A helical minibinder against a Rhodocyclales hemerythrin family protein

The starting design is a 65-residue minibinder that lays two helices against a helical face of its target, a hemerythrin family protein from Rhodocyclales. Every structure and outcome described here comes from prediction, and none from an experiment.

Target sequence: MDMRLEDWSDKLAFGIDVIDAQHKQLFELAASFEGNGDQIRVMKTLALLGNYVKEHFRDEEQLLELCAYPDLDAHRELHRTFRDMLRDLLADAGKMSLDEIADRVRYLINGWFYNHIMVADLDYVPLLKQRLGDTG

Starting binder sequence: NSEDDDDFDEIELLILRLIIAIIMRAGGVKSIKDLSPEDKEILIEFAKYFSPEIYEIILKLFYGN

Here is the predicted structure of the unmutated complex.
């Protein structure tokens, strides 16, 4: 069964440099899982994944807090949901082939996280642009 | 938020255990102590992406008593 996943594209760029760079880096990390059983690449990408997600969620939530985003708590809950899904995937991954691990991580990033950007992150964009662009 | 940091600490350990399982499966061994010298060096290189405490644990497993 073919699964449709969304890759990085310029429509994901909000015009908020630090956020756009971090979002793009997560998709680049997920793309690094594309390997024909390349064990070293899969292990390196796994080793980097947890820290990248942690840093991104921390930085994003700090920026939302700085800008007084009113739905910050709900946004944090969505980030917790992602962490729970990642944890569950990793707990089951010992039984998976390298290709299965890669497919599951790509589904999580290019499926779930893509939708998170387009639905939840997009909601904060007008406020952040107003507050960060207001240098008067 | 310390609760979020604790969640990522758990994720870090799950990733380490997965990397170990991948290396052991590829090497055809059932215990980390049975890894070839080459596979031990690979694991040590990846331990560097984790906390210093984890790195020391890996070194002790291979070169301790």
């Amino acid at each position: 069964m073919d699964m449709r996943l969304e890759d990085w594209s310029d429509k994901l760029a909000f015009g908020i440099d630090v956020i756009d760079a971090q979002h793009k880096q997560l998709f680049e990390l997920a793309a690094s899982f594309e390997g024909n059983g390349d064990q070293i690449r899969v292990m390196k990408t796994l080793a980097l994944l947890g820290n990248y997600v942690k840093e991104h969620f921390r930085d994003e939530e700090q920026l939302l807090e700085l800008c007084a985003y009113p739905d910050l708590d709900a946004h944090r809950e969505l980030h917790r949901t992602f962490r729970d899904m990642l944890r569950d995937l990793l707990a089951d991954a010992g039984k998976m082939s390298l290709d299965e691990i890669a497919d599951r991580v790509r589904y999580l990033i290019n499926g779930w996280f893509y939708n998170h950007i387009m639905v939840a992150d997009l909601d904060y964009v007008p406020l952040l642009k107003q507050r960060l662009g207001d240098t008067g | 938020n310390s609760e979020d940091d604790d969640d990522f600490d758990e994720i870090e350990l799950l990733i380490l255990r997965l990397i170990i399982a991948i290396i052991m499966r590829a090497g055809g061994v059932k215990s980390i102590k049975d890894l070839s010298p080459e596979d031990k060096e690979i694991l040590i290189e990846f331990a560097k992406y984790f906390s210093p405490e984890i790195y020391e644990i890996i070194l002790k497993l291979f070169y301790g008593n």

The binder's first helix makes most of the contacts. At its acidic beginning, Asp4, Asp7 and Glu10 form salt bridges with a patch of target arginines, Arg80, Arg83 and Arg87. Phe8, Ile11, Leu14, Ile15, Leu18, Ile19, Ile22 and Ile23 make a hydrophobic stripe along a surface that includes the target's Met43, Leu46, Leu86 and Leu90, and Arg25 then reaches the target's backbone. From the second helix, Phe46, Tyr49 and Phe50 cover the target between Ile40 and Leu48.

All mutations are in the binder. Each mutant is built on and compared with the incumbent, the best design so far.

What do F8Y and E10W do together? Phe8 rests on the target's Val53, Lys54 and Arg83, and Glu10 pairs with its Arg87. Computed binding goes down. Tyr8 keeps the old contacts, adds target Phe57 and hydrogen-bonds to Arg83, but Trp10 finds no lasting partner, and binder Asp4 stops packing on Arg83. The losses along the arginine patch may outweigh what the tyrosine adds.

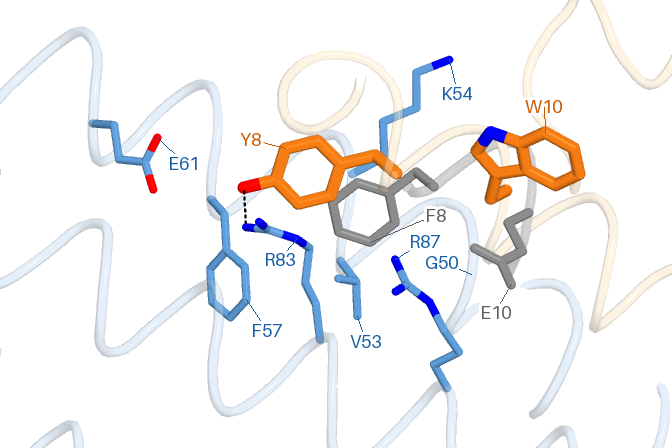
F8Y and E10W near target Lys54, Phe57, Arg83 and Arg87, with old side chains in gray, new ones in orange and target residues in blue. The close-ups each come from a single predicted structure, whose polar contacts are dashed; a bond that most other predictions lack is treated as absent in the text.

How does a mutant with E10Q and L14E fare? Glu10 and Leu14 both touch target Arg87, and Leu14 also lies on Leu90. Computed binding is about level, and the incumbent stays. Gln10 only grazes Arg87, while Glu14 still packs on Leu90, presumably through its methylene groups. The salt bridge from position 10 appears dispensable, at least in this pairing.

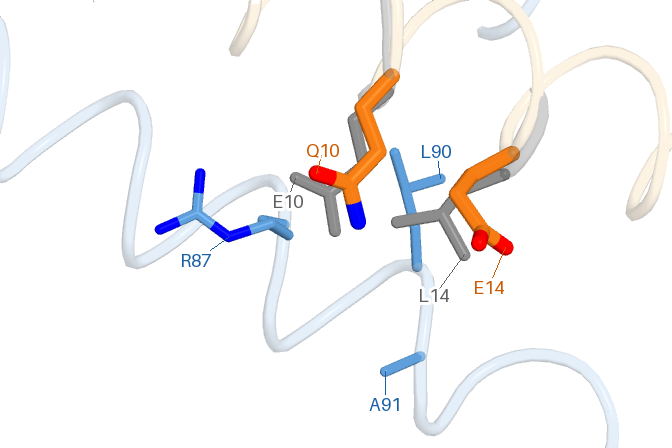
L14E and E10Q beside target Arg87 and Leu90.

What about L14F with I15V? Both original residues contact target Leu90, with Leu14 also on Arg87 and Ile15 on Leu46. The pair is predicted to destabilize the complex greatly. No reliable binding arrangement emerges, so contacts cannot explain the result. Enlarging one side chain while shrinking its neighbor may spoil the fit around Leu90.

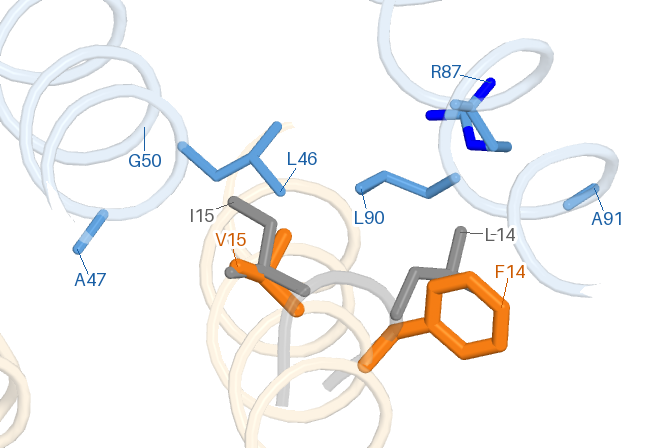
I15V and L14F with target Leu46, Arg87 and Leu90.

What happens with I15M and R25I? Ile15 sits on the target's Leu46 and Leu90, and Arg25 hydrogen-bonds to the backbone of its Gly94 and Met96. Computed binding goes down sharply, and the binder's placement becomes uncertain. Isoleucine's side chain cannot donate hydrogen bonds, and methionine is more flexible than the branched residue it replaces, so either change could be responsible.

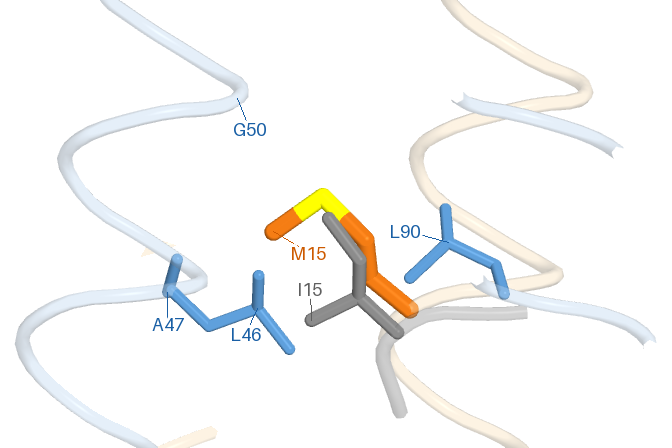
I15M next to target Leu46 and Leu90.

How does the complex respond to E10G and L18I? Glu10 bridges to target Arg87, and Leu18 nestles among Leu46, Ala93 and Ile101. Computed binding goes down a long way, leaving no trustworthy model of the contacts. Glycine tends to weaken a helix, and isoleucine moves the branch closer to the backbone; both are plausible costs.

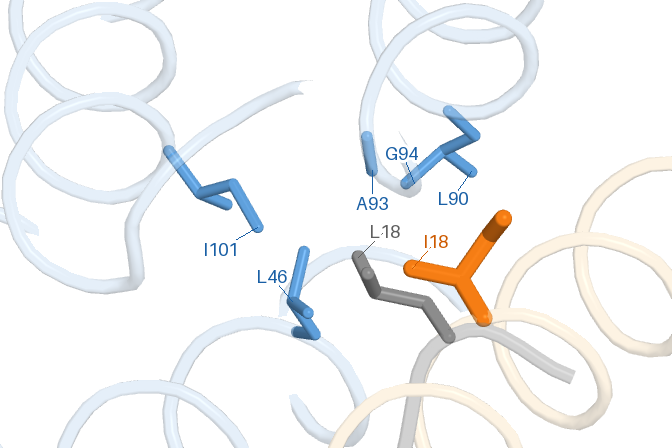
L18I among target Leu46, Ala93 and Ile101.

And if L18I is paired with R25S? Leu18 contacts the target's Leu46, Ala93 and Ile101, while Arg25 holds its backbone at Gly94 and Met96. This mutant is predicted to destabilize the complex severely, again without a dependable structure. Serine is probably too short to stand in for arginine. L18I is common to this mutant and the previous one, but each time its partner could account for the drop.

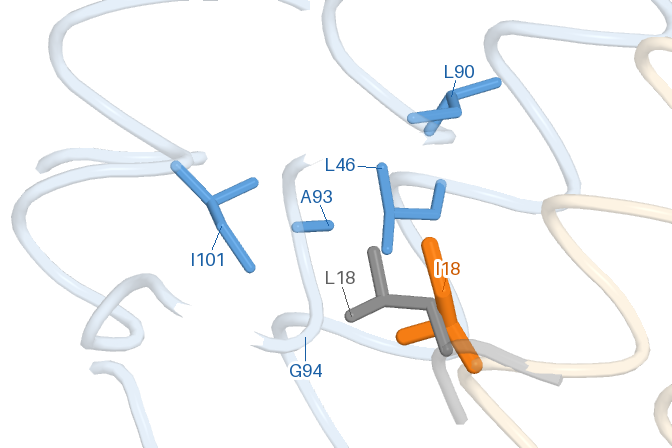
L18I with target Leu46, Leu90, Ala93 and Ile101.

What follows from D5Q and L18F? Asp5 only brushes target Lys54, whereas Leu18 lies against Leu46, Ala93 and Ile101. Computed binding goes down. The mutant cannot be placed with confidence, so it is only a guess that the phenyl ring crowds the space leucine occupied.

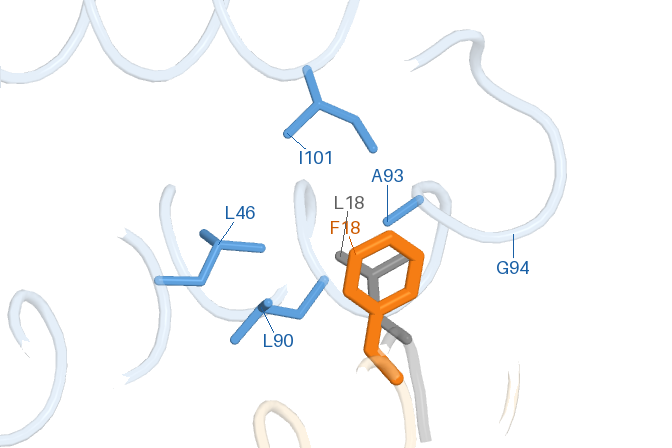
L18F facing target Leu46, Ala93 and Ile101.

What is the effect of E10R with R25N? Glu10 pairs with target Arg87, and Arg25 bonds to the backbone of Gly94 and Met96. Computed binding goes down steeply, and no convincing arrangement is found. Arg10 would put a positive charge beside a target arginine, which may cost more than merely neutralizing the site, and asparagine probably lacks the reach of Arg25.

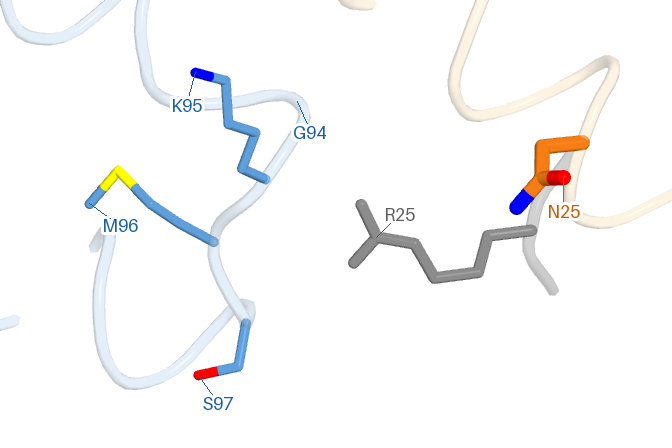
R25N near target Gly94 and Met96.

Where do D9F and L18V lead? Asp9 has no persistent contact with the target, and Leu18 touches its Leu46, Ala93 and Ile101. Computed binding goes up, and this mutant becomes the incumbent. Phe9 also stays clear of the target, while Val18 packs on Leu90 and Ala93. Binder Asp7 gains a salt bridge to Arg83 as Asp4 loses its bridge to Arg80 and its packing on Arg83. Valine, smaller than leucine, isoleucine or phenylalanine, may let the helix settle better, though an indirect effect of Phe9 is also possible.

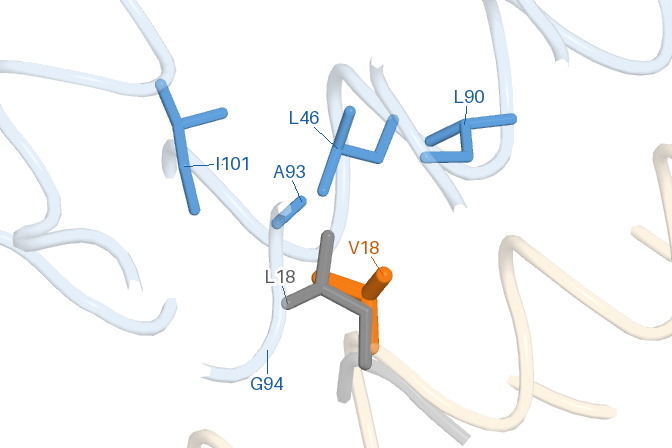
L18V with target Leu46, Leu90 and Ala93.

With those changes in place, what do D4H and R25L do? Asp4 bridges to target Arg83 but lies close to the like-charged Glu61, and Arg25 bonds to the backbone of Gly94 and Met96. The pair is predicted to destabilize the complex. His4 only skims Glu61 and Arg83, Leu25 has no consistent contact, and binder Asp7 loses its bridge to Arg83. Any relief of repulsion seems too small to repay the missing polar interactions.

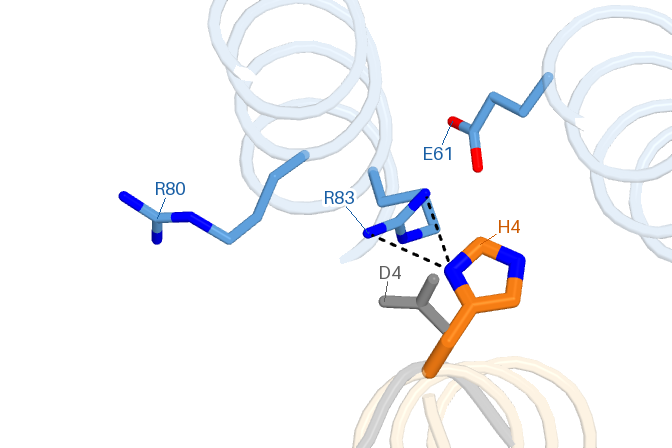
D4H near target Glu61, Arg80 and Arg83.

How do I19Y and R25T compare with the incumbent? Ile19 lies on target Met43, and Arg25 engages the backbone of Gly94 and Met96. Computed binding goes down heavily. Tyr19 packs on Met43 and hydrogen-bonds to its backbone, but Thr25 falls out of contact. Binder Ile22 also leaves Met43, and binder Ile42 leaves target Ile40. Losing the arginine is a likely cause, perhaps compounded by the tyrosine displacing its neighbors.

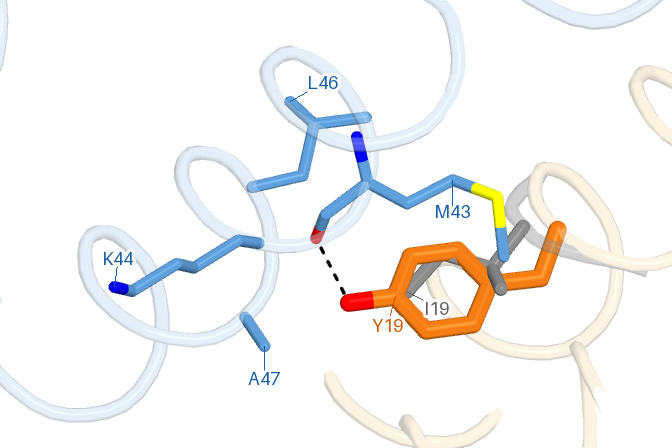
I19Y beside target Met43 and Ala47.

What comes of I15F and I22V? Ile15 contacts the target's Leu46 and Leu90, and Ile22 its Gln39, Met43 and Leu98. The prediction is a strongly destabilized complex. Phe15 extends its contacts to target Leu49, Gly50 and Leu86, while Val22 loses Gln39. Elsewhere, binder Ile11 leaves Leu86, Val18 leaves Ala93 and Arg25 loses its bond to Met96. The ring may wedge the helix out of position, at a cost that new salt bridges to target Arg80 and Lys54 do not offset.

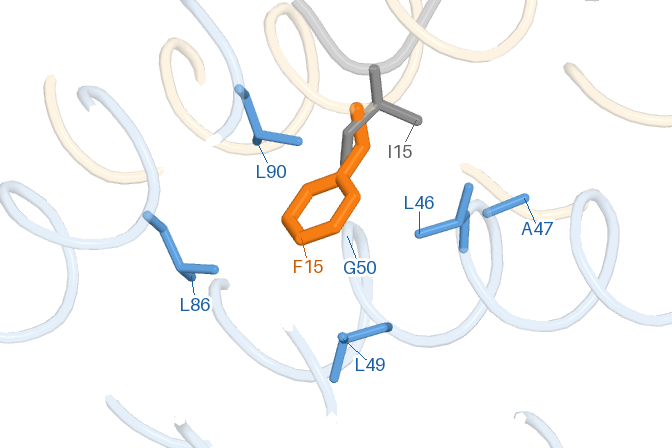
I15F among target Leu46, Leu49, Gly50, Leu86 and Leu90.

What does D4W do alone? Asp4 pairs with target Arg83 and sits near Glu61. Computed binding is essentially unchanged, so the mutation is not kept. Trp4 spreads across the target's Phe57, Arg58, Glu61, His79, Arg80 and Arg83 and hydrogen-bonds to Glu61. Covering this largely charged surface may only just compensate for the lost salt bridge.

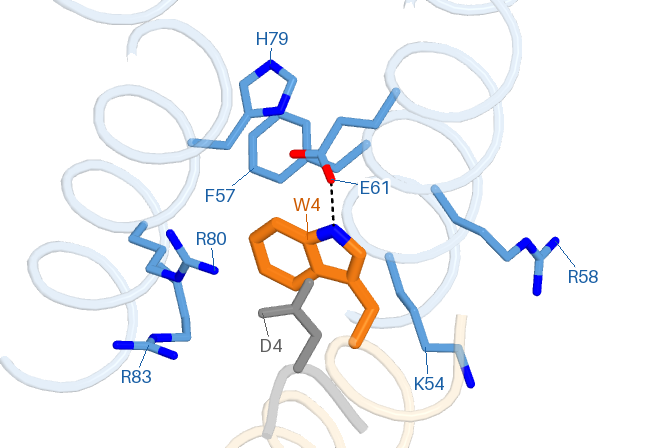
D4W against target Phe57, Glu61, His79, Arg80 and Arg83.

What about F50V, in the second helix? Phe50 rests on target Ala47. The mutation is predicted to stabilize the complex and joins the incumbent. Val50 still touches Ala47, and binder Val18 now reaches target Leu46, although binder Ile42 loses target Ile40 and Tyr49 loses Ala47. Since this is the only mutation, the gain belongs to it; a smaller side chain may let the first helix seat more closely.

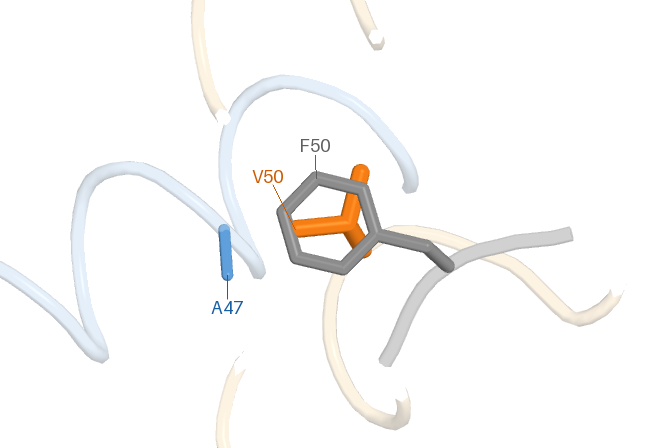
F50V opposite target Ala47.

How does the interface take I19F and A26S? Ile19 contacts target Met43, and Ala26 scarcely meets Gln39. Computed binding holds roughly steady, and the incumbent remains. Phe19 covers the target's Met43, Leu46 and Ala47, and Ser26 hydrogen-bonds to Gln39, but binder Val18 loses Leu46. There is evidently room for a ring at position 19, though its gains may come at a neighbor's expense.

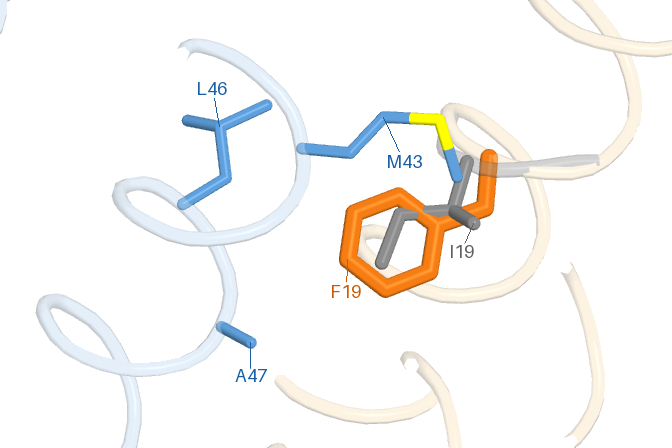
I19F with target Met43, Leu46 and Ala47.

What results from D7E and I23Q? Asp7 now bridges to the target's Arg80, Arg83 and Arg87, and Ile23 lies on its Met43. Computed binding goes up, and both mutations are carried forward. Glu7 pairs only with Arg83, and Gln23 keeps the Met43 contact. Binder Ile11 gains target Arg87, Ala26 gains Gln39 and Ile42 regains Ile40, while Val18 loses Leu46. Both new residues favor helices more than the old ones, which could explain a gain despite fewer salt bridges, but their contributions cannot be separated.

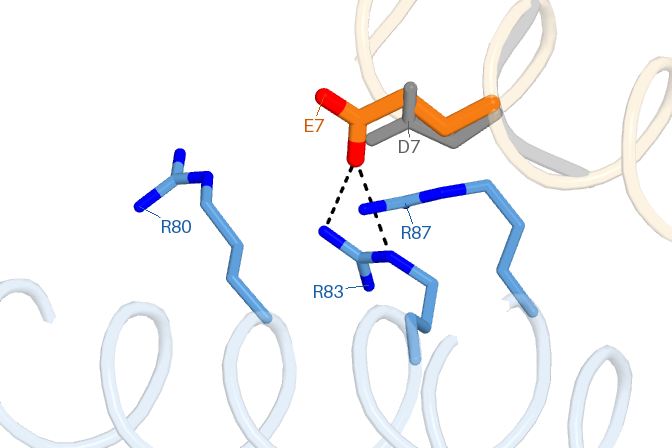
D7E beside target Arg80, Arg83 and Arg87.

What do I19L and I22T do? Both isoleucines touch target Met43, and Ile22 also reaches Gln39 and Leu98. Together the mutations are predicted to destabilize the complex. Leu19 keeps Met43, and Thr22 keeps Gln39 and Met43 but loses Leu98. A shorter, polar side chain in this mostly hydrophobic spot is the likelier cause.

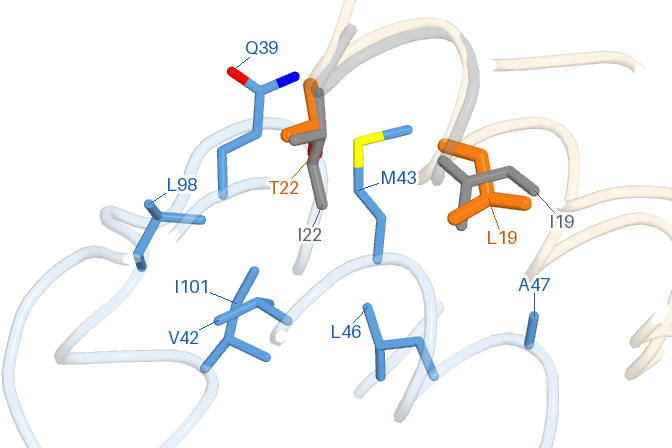
I22T and I19L near target Gln39, Met43 and Leu98.

What is the consequence of L43K? The binder's Leu43 makes only glancing contact with the target's Met43. Computed binding goes down by a large margin. Lys43 packs on Met43, but binder Gln23 loses that contact, Ala26 leaves target Gln39 and Ile11 leaves Arg87. The leucine may help hold the binder's helices together, or the lysine's charge may be unwelcome beside the methionine.

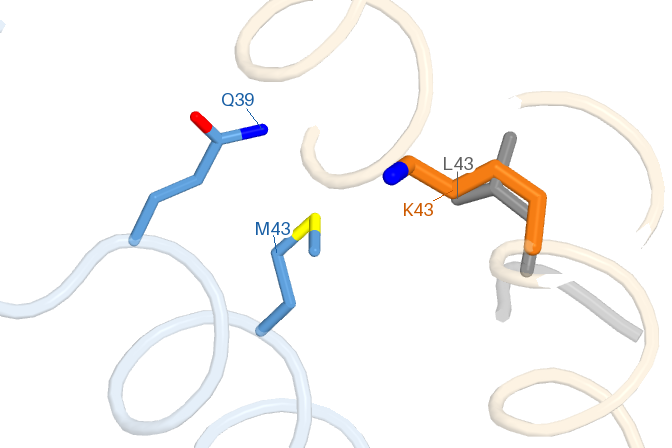
L43K near target Gln39 and Met43.

How do D4T and F8D play out? Asp4 bridges to target Arg80 and Arg83 while lying near Glu61, and Phe8 packs on Val53, Lys54, Phe57 and Arg83. Computed binding hardly moves, and the incumbent stands. Thr4 just brushes Arg83, while Asp8 touches Lys54 and forms a salt bridge with Arg83, which binder Glu7 gives up. The new charge pair and the removal of repulsion near Glu61 may balance the lost interactions.

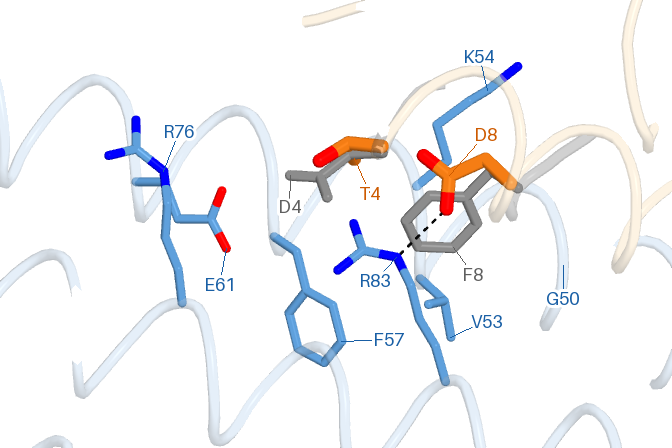
F8D and D4T with target Lys54, Phe57, Glu61 and Arg83.

The best design overall carries D7E, D9F, L18V, I23Q and F50V. Its computed binding is far above that of the start, and its interface is modelled with confidence.

Final binder sequence: NSEDDDEFFEIELLILRVIIAIQMRAGGVKSIKDLSPEDKEILIEFAKYVSPEIYEIILKLFYGN

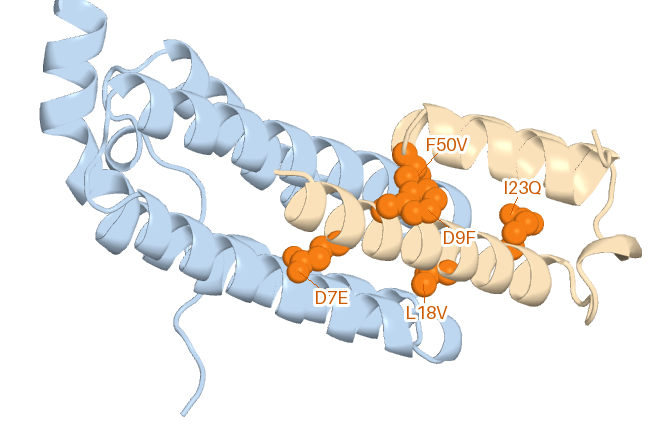
The final complex, with the target in pale blue, the binder in pale orange and the side chains that differ from the start as orange spheres.

For this target, the predictions favor a closely fitted stripe of aliphatic side chains: binder Ile11, Leu14, Ile15 and Val18 around the target's Leu86, Leu90 and Ala93, then Ile19 and Ile22 at Met43 and Leu98. Beyond the stripe they favor Arg25, long enough to donate hydrogen bonds to the target's backbone. Every mutant that altered Ile15, Ile22 or Arg25 lowered computed binding, although each carried a second mutation. In the second helix, the best design keeps aromatic Phe46 and Tyr49 against target Lys44 and its neighbors, with a small valine at position 50 opposite Ala47 and leucine at position 43.

The binder's acidic end suits the target's Lys54, Arg80 and Arg83, yet positions 4, 8 and 10 each accept some substitutions, and polar side chains can serve at 14 and 23. The predictions argue against lysine at 43 and, less directly, against bulky rings at 15 and 18, shorter side chains at 22 and 25, and glycine or arginine at 10. Added contacts alone are a poor guide, since the mutants that brought a new aromatic ring onto the target never raised computed binding.